# A nanobody against archaeal ribosomal protein uL13

The target was uL13, a protein of the large ribosomal subunit, here from an archaeon. The site was rich in charged residues. It combined the target's D5, T7, D8, R35 and R128 with an acidic stretch running from E108 to E116, and L122 beyond it.

Target sequence: MTVIDGTDLVLGRMSSHIAKRLLNGEKIDLVNAERVVIIGREESATQKFRKRIELAQKGNPEKGPKYPRMPDKIVKLSIRGMLPFKKSRGRKAFENLKTHIGVPKELEKENMETVEEAKKDLERQYIRMAKLSRQLGARWH

Starting nanobody (VHH): QVQLVESGGGLVQAEGSLRLSCLVSGDIYRNDLLGWYRQAPGKQREFVARITYFGGTVYADSVRGRFTISKDNSKKTLYLQMGSLQPEDTAVYYCRLDSFYDYWGQGTQVTVSS

Backbone model:
Amino acid sequence: MTVIDGTDLVLGRMSSHIAKRLLNGEKIDLVNAERVVIIGREESATQKFRKRIELAQKGNPEKGPKYPRMPDKIVKLSIRGMLPFKKSRGRKAFENLKTHIGVPKELEKENMETVEEAKKDLERQYIRMAKLSRQLGARWH
Amino acid sequence: QVQLVESGGGLVQAEGSLRLSCLVSGDIYRNDLLGWYRQAPGKQREFVARITYFGGTVYADSVRGRFTISKDNSKKTLYLQMGSLQPEDTAVYYCRLDSFYDYWGQGTQVTVSS
Repeated sequence: MTVIDGTDLVLGRMSSHIAKRLLNGEKIDLVNAERVVIIGREESATQKFRKRIELAQKGNPEKGPKYPRMPDKIVKLSIRGMLPFKKSRGRKAFENLKTHIGVPKELEKENMETVEEAKKDLERQYIRMAKLSRQLGARWH
Repeated sequence: QVQLVESGGGLVQAEGSLRLSCLVSGDIYRNDLLGWYRQAPGKQREFVARITYFGGTVYADSVRGRFTISKDNSKKTLYLQMGSLQPEDTAVYYCRLDSFYDYWGQGTQVTVSS
């Protein structure tokens, strides 16, 4: 079992790293999903996600999954998108992933990993999943 | 409102040890993260270690096995025990409270001579 702290990790780089480890058979809990970041201007990131939600809101059960607004679900979907979901291997890998807002009680004392190659650049603008999620209309604590 | 005050920095010989403290003046909530960061001259501020309210820890690869983060919730104090110090550990070390707002201390200088 591996616990990864998502704090200040860039969504795309972090998701790629986690997807590779899931495909190698690891069972991964990602914690602090609300502290994961997207690099870029806040308004640009929010607009991209609003557009994805609008497409899902015209939603038909046959159009595939609705686009999430919760931080842990957004992160989980990002990781899913990097798995070969048409293959059994990709689906089994995804079953080994759990994502969390904050740190759940059963993991509160665990040693955690970070992902060095996914740390955000100091000089780039960013938005945290928490703020993005709230701007998309989600309510959570 | 919340103030963070680091102490315990100084000059130390390579392979030596140092213990940093950070006193938190204010409330610490269950979802808050306490951590240490550092910034060497001419470099970006980098993550060192983080601890959850209940004691879960995470370390940067460069300090794993040498540094230990801990805290005392009753004293509202965060600690960093630094062992096997090397010249590349020379930096200003910052305490961070990652809460609804992001709070940083002023920093404490650690200098490791060879």

Residues are numbered sequentially along each chain, without an antibody numbering scheme. All structures and outcomes described here are model predictions that have not been verified by measurement. Each design was made from the best design so far, initially the starting nanobody, and compared with it.

## 1. T57→L and V58→T

For T57→L and V58→T together, both in CDR2, the predicted change in binding was a large decrease. The binder's T57 had formed backbone hydrogen bonds with target E110 and M112 and a further hydrogen bond to N111. Its neighbour V58 had rested against target D5, M112, E113 and T114. The variant could not be placed reliably on the target, and the loss could not be divided between the substitutions.

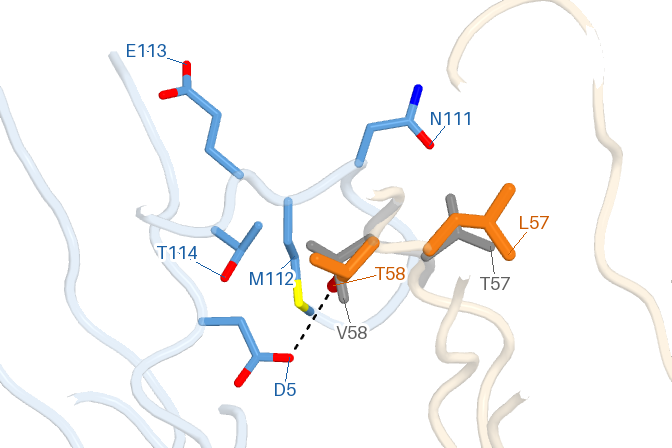
T57→L and V58→T near target D5 and N111 to T114, with old side chains in gray, new ones in orange and target residues in blue. Each close-up shows one of several predicted models, with close polar atoms joined by dashes; some don't hold up in repeat predictions, and the text doesn't count them.

## 2. V58→T

With V58→T alone in place, the nanobody was predicted to bind far worse, again with no dependable binding geometry. Threonine has nearly the shape of valine but exchanges a methyl group for a hydroxyl. The result suggested that the patch around target M112 preferred a nonpolar partner.

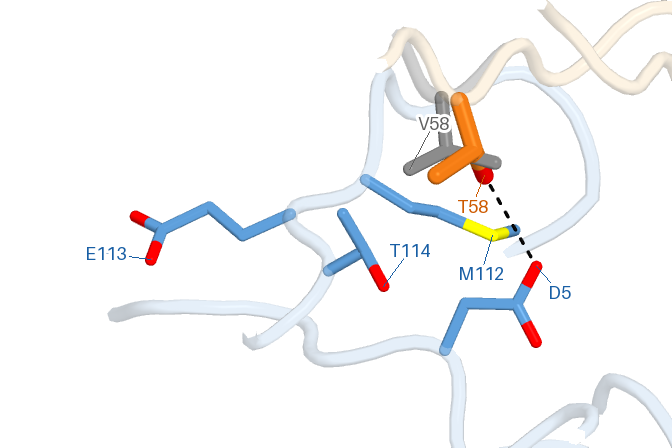
V58→T beside target D5, M112, E113 and T114.

## 3. L33→D

Under L33→D, modelled binding was much worse. This CDR1 leucine had lain against target T7 and R35. Aspartate might have paired with the arginine, but no convincing complex emerged. Shortening the side chain and adding a charge probably sacrificed a useful nonpolar contact.

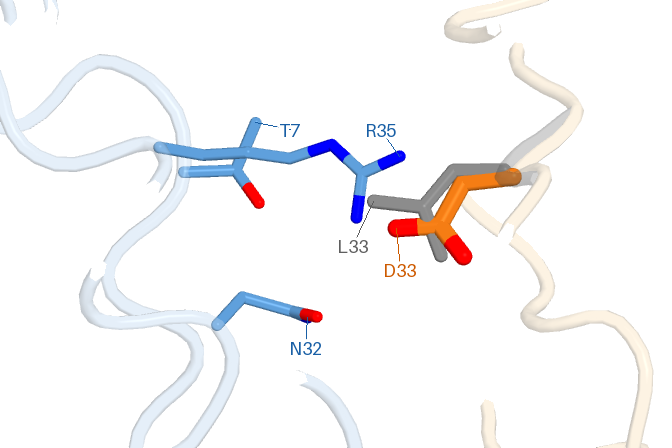
L33→D laid onto the earlier design's pose, with target T7, N32 and R35.

## 4. F54→R

F54→R sent predicted affinity sharply down. The CDR2 phenylalanine had leaned on target E108, so arginine offered an apparent charge match, yet the binder's placement became uncertain. The long side chain may have been hard to accommodate, or repelled by the target's nearby K105.

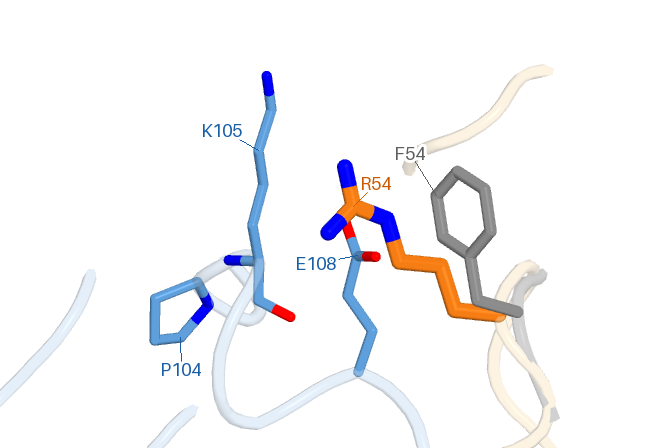
F54→R laid onto the earlier design's pose, with target P104, K105 and E108.

## 5. L33→F

The computed outcome of L33→F for engagement of the target was a large loss, and no well-defined complex was found. Phenylalanine kept the position nonpolar, so hydrophobicity alone was evidently insufficient. The fit against target T7 and R35 seemed to depend on leucine's size and shape as well.

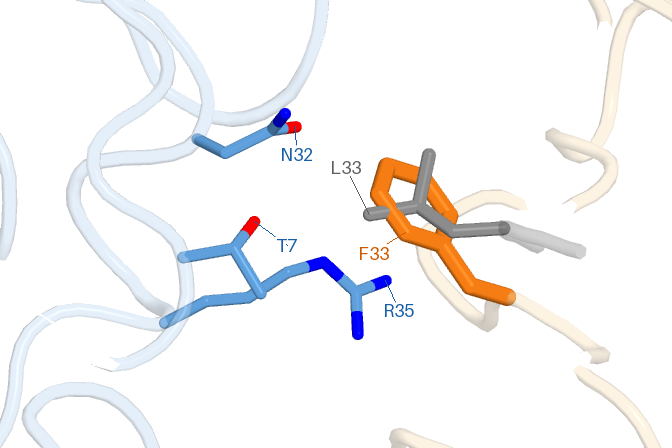
L33→F beside target T7, N32 and R35.

## 6. F54→N and Y59→F

The sequence containing F54→N and Y59→F, both in CDR2, was predicted to bind more tightly. The binder's N54 retained contact with target E108 and added a hydrogen bond to it, as an amide readily does with a carboxylate. F59, like the tyrosine before it, only grazed target M112 and T114. Although the contacts changed at position 54, neither substitution was tested alone, so the gain belonged to the pair. Both were carried forward.

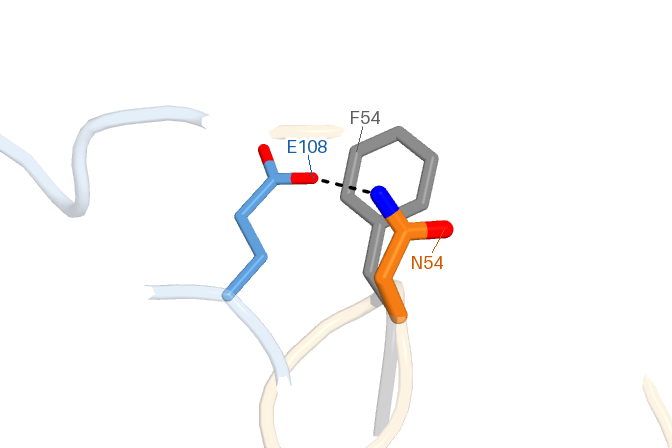
F54→N beside target E108.

## 7. R30→E and L33→F

For R30→E and L33→F, both in CDR1, the expected change in binding was a steep decrease, with no trustworthy arrangement of the two proteins. The binder's R30 had formed a salt bridge with target E108, and glutamate would set like charges together. However, L33→F had already been damaging alone, so the cost of the charge reversal remained unknown.

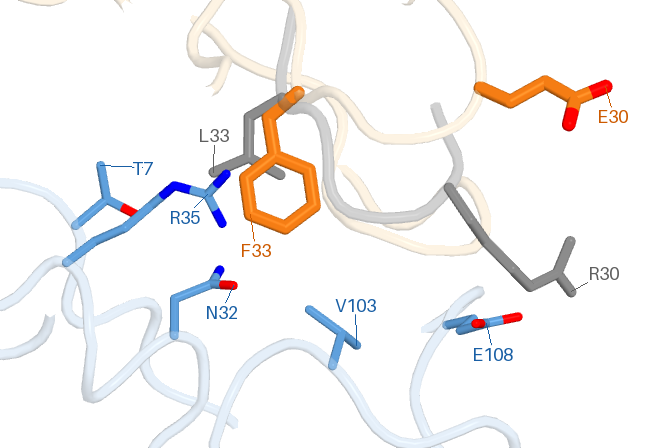
R30→E and L33→F laid onto the earlier design's pose, with target T7, N32, R35, V103 and E108.

## 8. N54→H and R96→K

With N54→H and R96→K in place, the modelled nanobody bound far worse and had no clear position on the target. Histidine put a ring where asparagine had hydrogen-bonded to target E108. In CDR3, R96 had formed a salt bridge with target D8, despite lying close to the like-charged R128. Lysine keeps the charge but lacks arginine's reach and its broad hydrogen-bonding group. Either substitution could have been responsible.

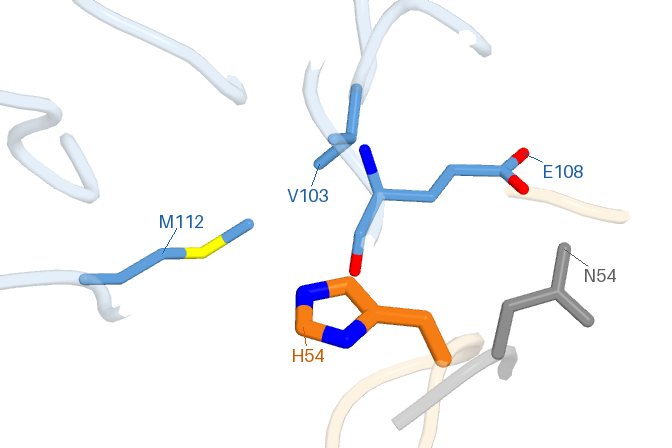
N54→H laid onto the earlier design's pose, with target V103, E108 and M112.

## 9. L33→K and R96→K

Under L33→K and R96→K, predicted binding was much worse, and the complex was again poorly defined. Lysine at binder position 33 would bring a positive charge toward target R35, where leucine had supplied a neutral surface. The salt bridge from position 96 to target D8 may also have suffered, but the two effects could not be separated.

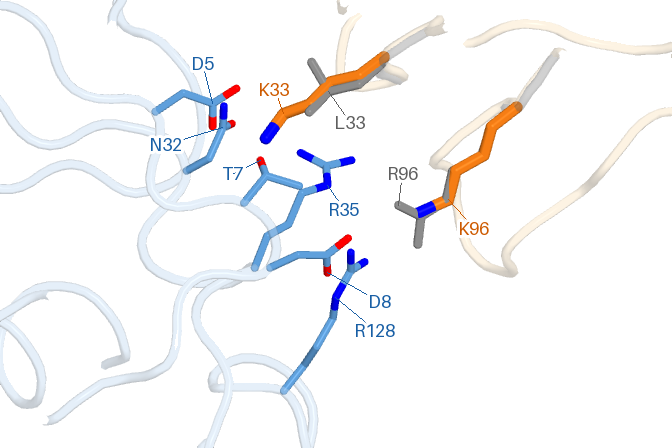
L33→K and R96→K laid onto the earlier design's pose, with target D5, T7, D8, R35 and R128.

## 10. N54→G

N54→G moved predicted affinity up. The hydrogen bond to target E108 disappeared, and glycine only brushed E108 and K109, so the direct contacts did not explain the gain. Glycine may have let the CDR2 turn settle more comfortably against the target. That reading fitted the earlier results, since asparagine also tolerates unusual turn conformations, whereas the designs with bulkier residues here had fared worse. G54 was retained.

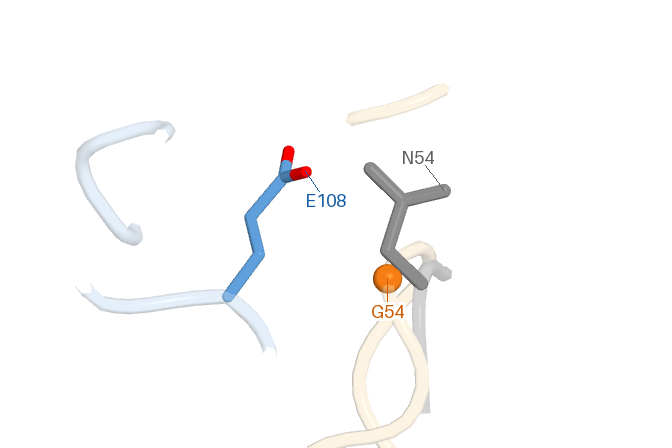
N54→G beside target E108.

## 11. V58→N

The predicted outcome of V58→N for engagement of the target was a loss. Asparagine stayed against target M112 and E113 and made new hydrogen bonds to D5 and the backbone of T114. These apparently did not repay the cost of stripping water from an amide and giving up valine's nonpolar fit.

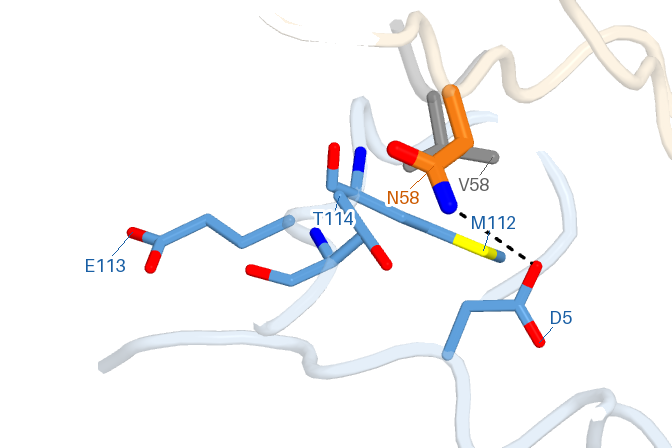
V58→N beside target D5, M112, E113 and T114.

## 12. V58→T

The sequence containing V58→T, now alongside G54 and F59, was expected to bind more loosely. The loss was smaller than in design 2, and this time the complex could be interpreted. Threonine hydrogen-bonded to target D5 and lay against D5, M112 and T114, but no longer against E113. As with asparagine, an added hydrogen bond seemed a poor exchange for valine's hydrophobic surface.

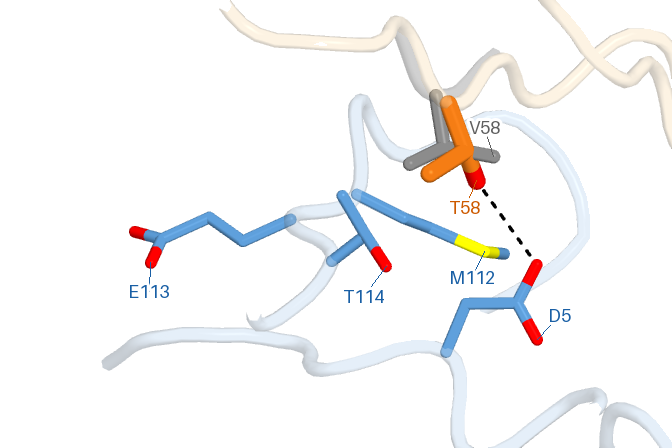
V58→T among target D5, M112, E113 and T114.

## 13. G56→Y

For G56→Y, the computed change in binding was a large decrease. This CDR2 glycine had made a backbone-to-backbone hydrogen bond with target E108, which required the two chains to approach closely. No credible complex was obtained with tyrosine, probably because there was no room for its ring.

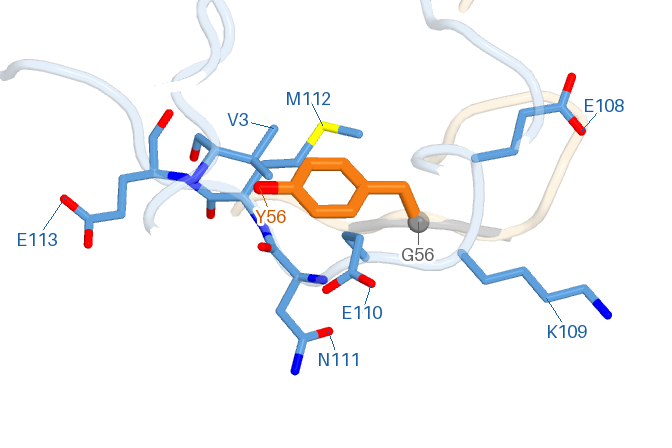
G56→Y laid onto the earlier design's pose, with target V3 and E108 to E113.

## 14. Y29→N

With Y29→N in place, the nanobody was predicted to bind better. Neither residue at this CDR1 position made a persistent contact with the target, so the contacts offered no explanation. An indirect effect on the loop carrying the binder's R30, N31 and L33 was possible. The substitution joined G54 and F59 in the best design so far.

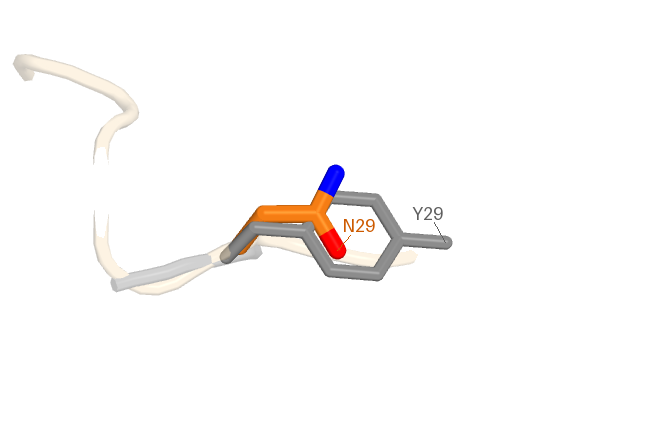
Y29→N, with no target residue close enough to be drawn.

## 15. G56→A

Under G56→A, modelled binding was far worse. Alanine kept the backbone hydrogen bond with target E108 and even gained contact with M112. Its neighbours, however, lost two hydrogen bonds: from binder T52 to the backbone of target E108, and between the backbones of binder T57 and target E110. A single methyl group appeared enough to disturb the pairing of the chains, consistent with the result for tyrosine.

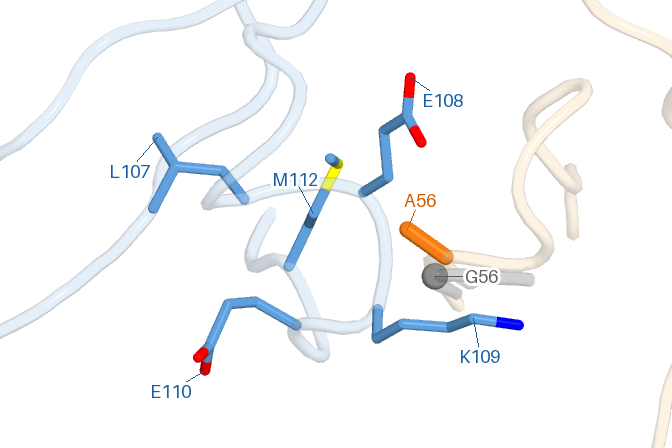
G56→A beside target L107, E108, K109, E110 and M112.

## 16. T52→E and R96→Q

T52→E and R96→Q together sent predicted affinity far down and left the binding geometry unresolved. In CDR2, T52 had hydrogen-bonded to the backbone of target E108 and rested on M112, and glutamate would bring a longer, negative side chain into acidic surroundings. Glutamine at position 96 could not preserve the salt bridge with target D8. Both were plausible causes, and neither was isolated.

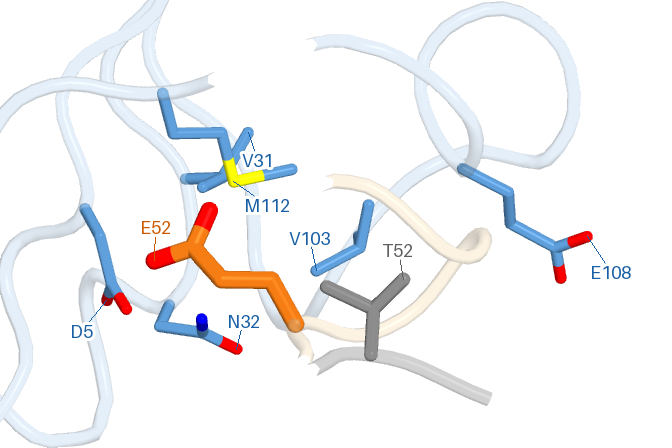
T52→E laid onto the earlier design's pose, with target D5, V31, N32, V103, E108 and M112.

## The resulting nanobody

The best design overall was design 14, which differed from the start by Y29→N, F54→G and Y59→F. It was predicted to bind far better than the starting nanobody, and its interface was modelled with confidence.

Final sequence: QVQLVESGGGLVQAEGSLRLSCLVSGDINRNDLLGWYRQAPGKQREFVARITYGGGTVFADSVRGRFTISKDNSKKTLYLQMGSLQPEDTAVYYCRLDSFYDYWGQGTQVTVSS

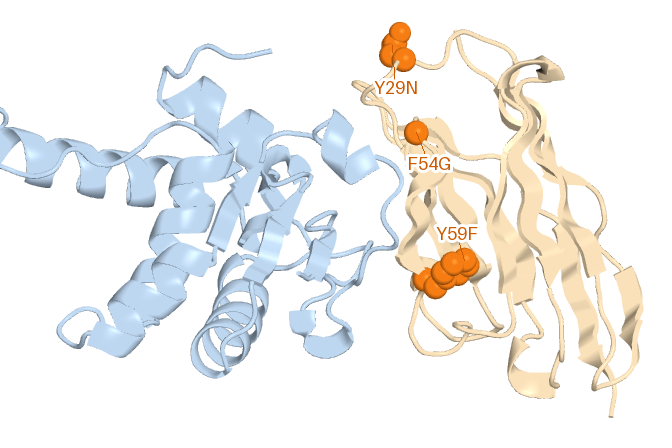
The final complex, with the target in pale blue, the binder in pale orange and side chains that differ from the start as orange spheres.

## What this target asks of a binder

The predictions favoured a CDR2 lying close along the target's E108 to T114, held by hydrogen bonds from binder T52, G56 and T57. Glycine was preferred at position 56, where even alanine was costly, and it was the best residue tried at 54. Position 58 favoured nonpolar valine, and position 33 favoured leucine against target T7 and R35.

Salt bridges joined binder R30 to target E108, R50 to D5, R96 to D8, and D98 to R35 and R128. Binder N31, R45 and D61 added contacts with target R35, L122 and E116, respectively. None of these residues was changed alone, so their individual worth remained uncertain, although every design that replaced R30 or R96 fared much worse in the model.

The predictions argued against bulk at binder positions 54 and 56, polar residues at 58, and charged or aromatic residues at 33. They favoured keeping the existing close fit over adding hydrogen bonds, with the gains arising at positions that ended up making little or no contact with the target.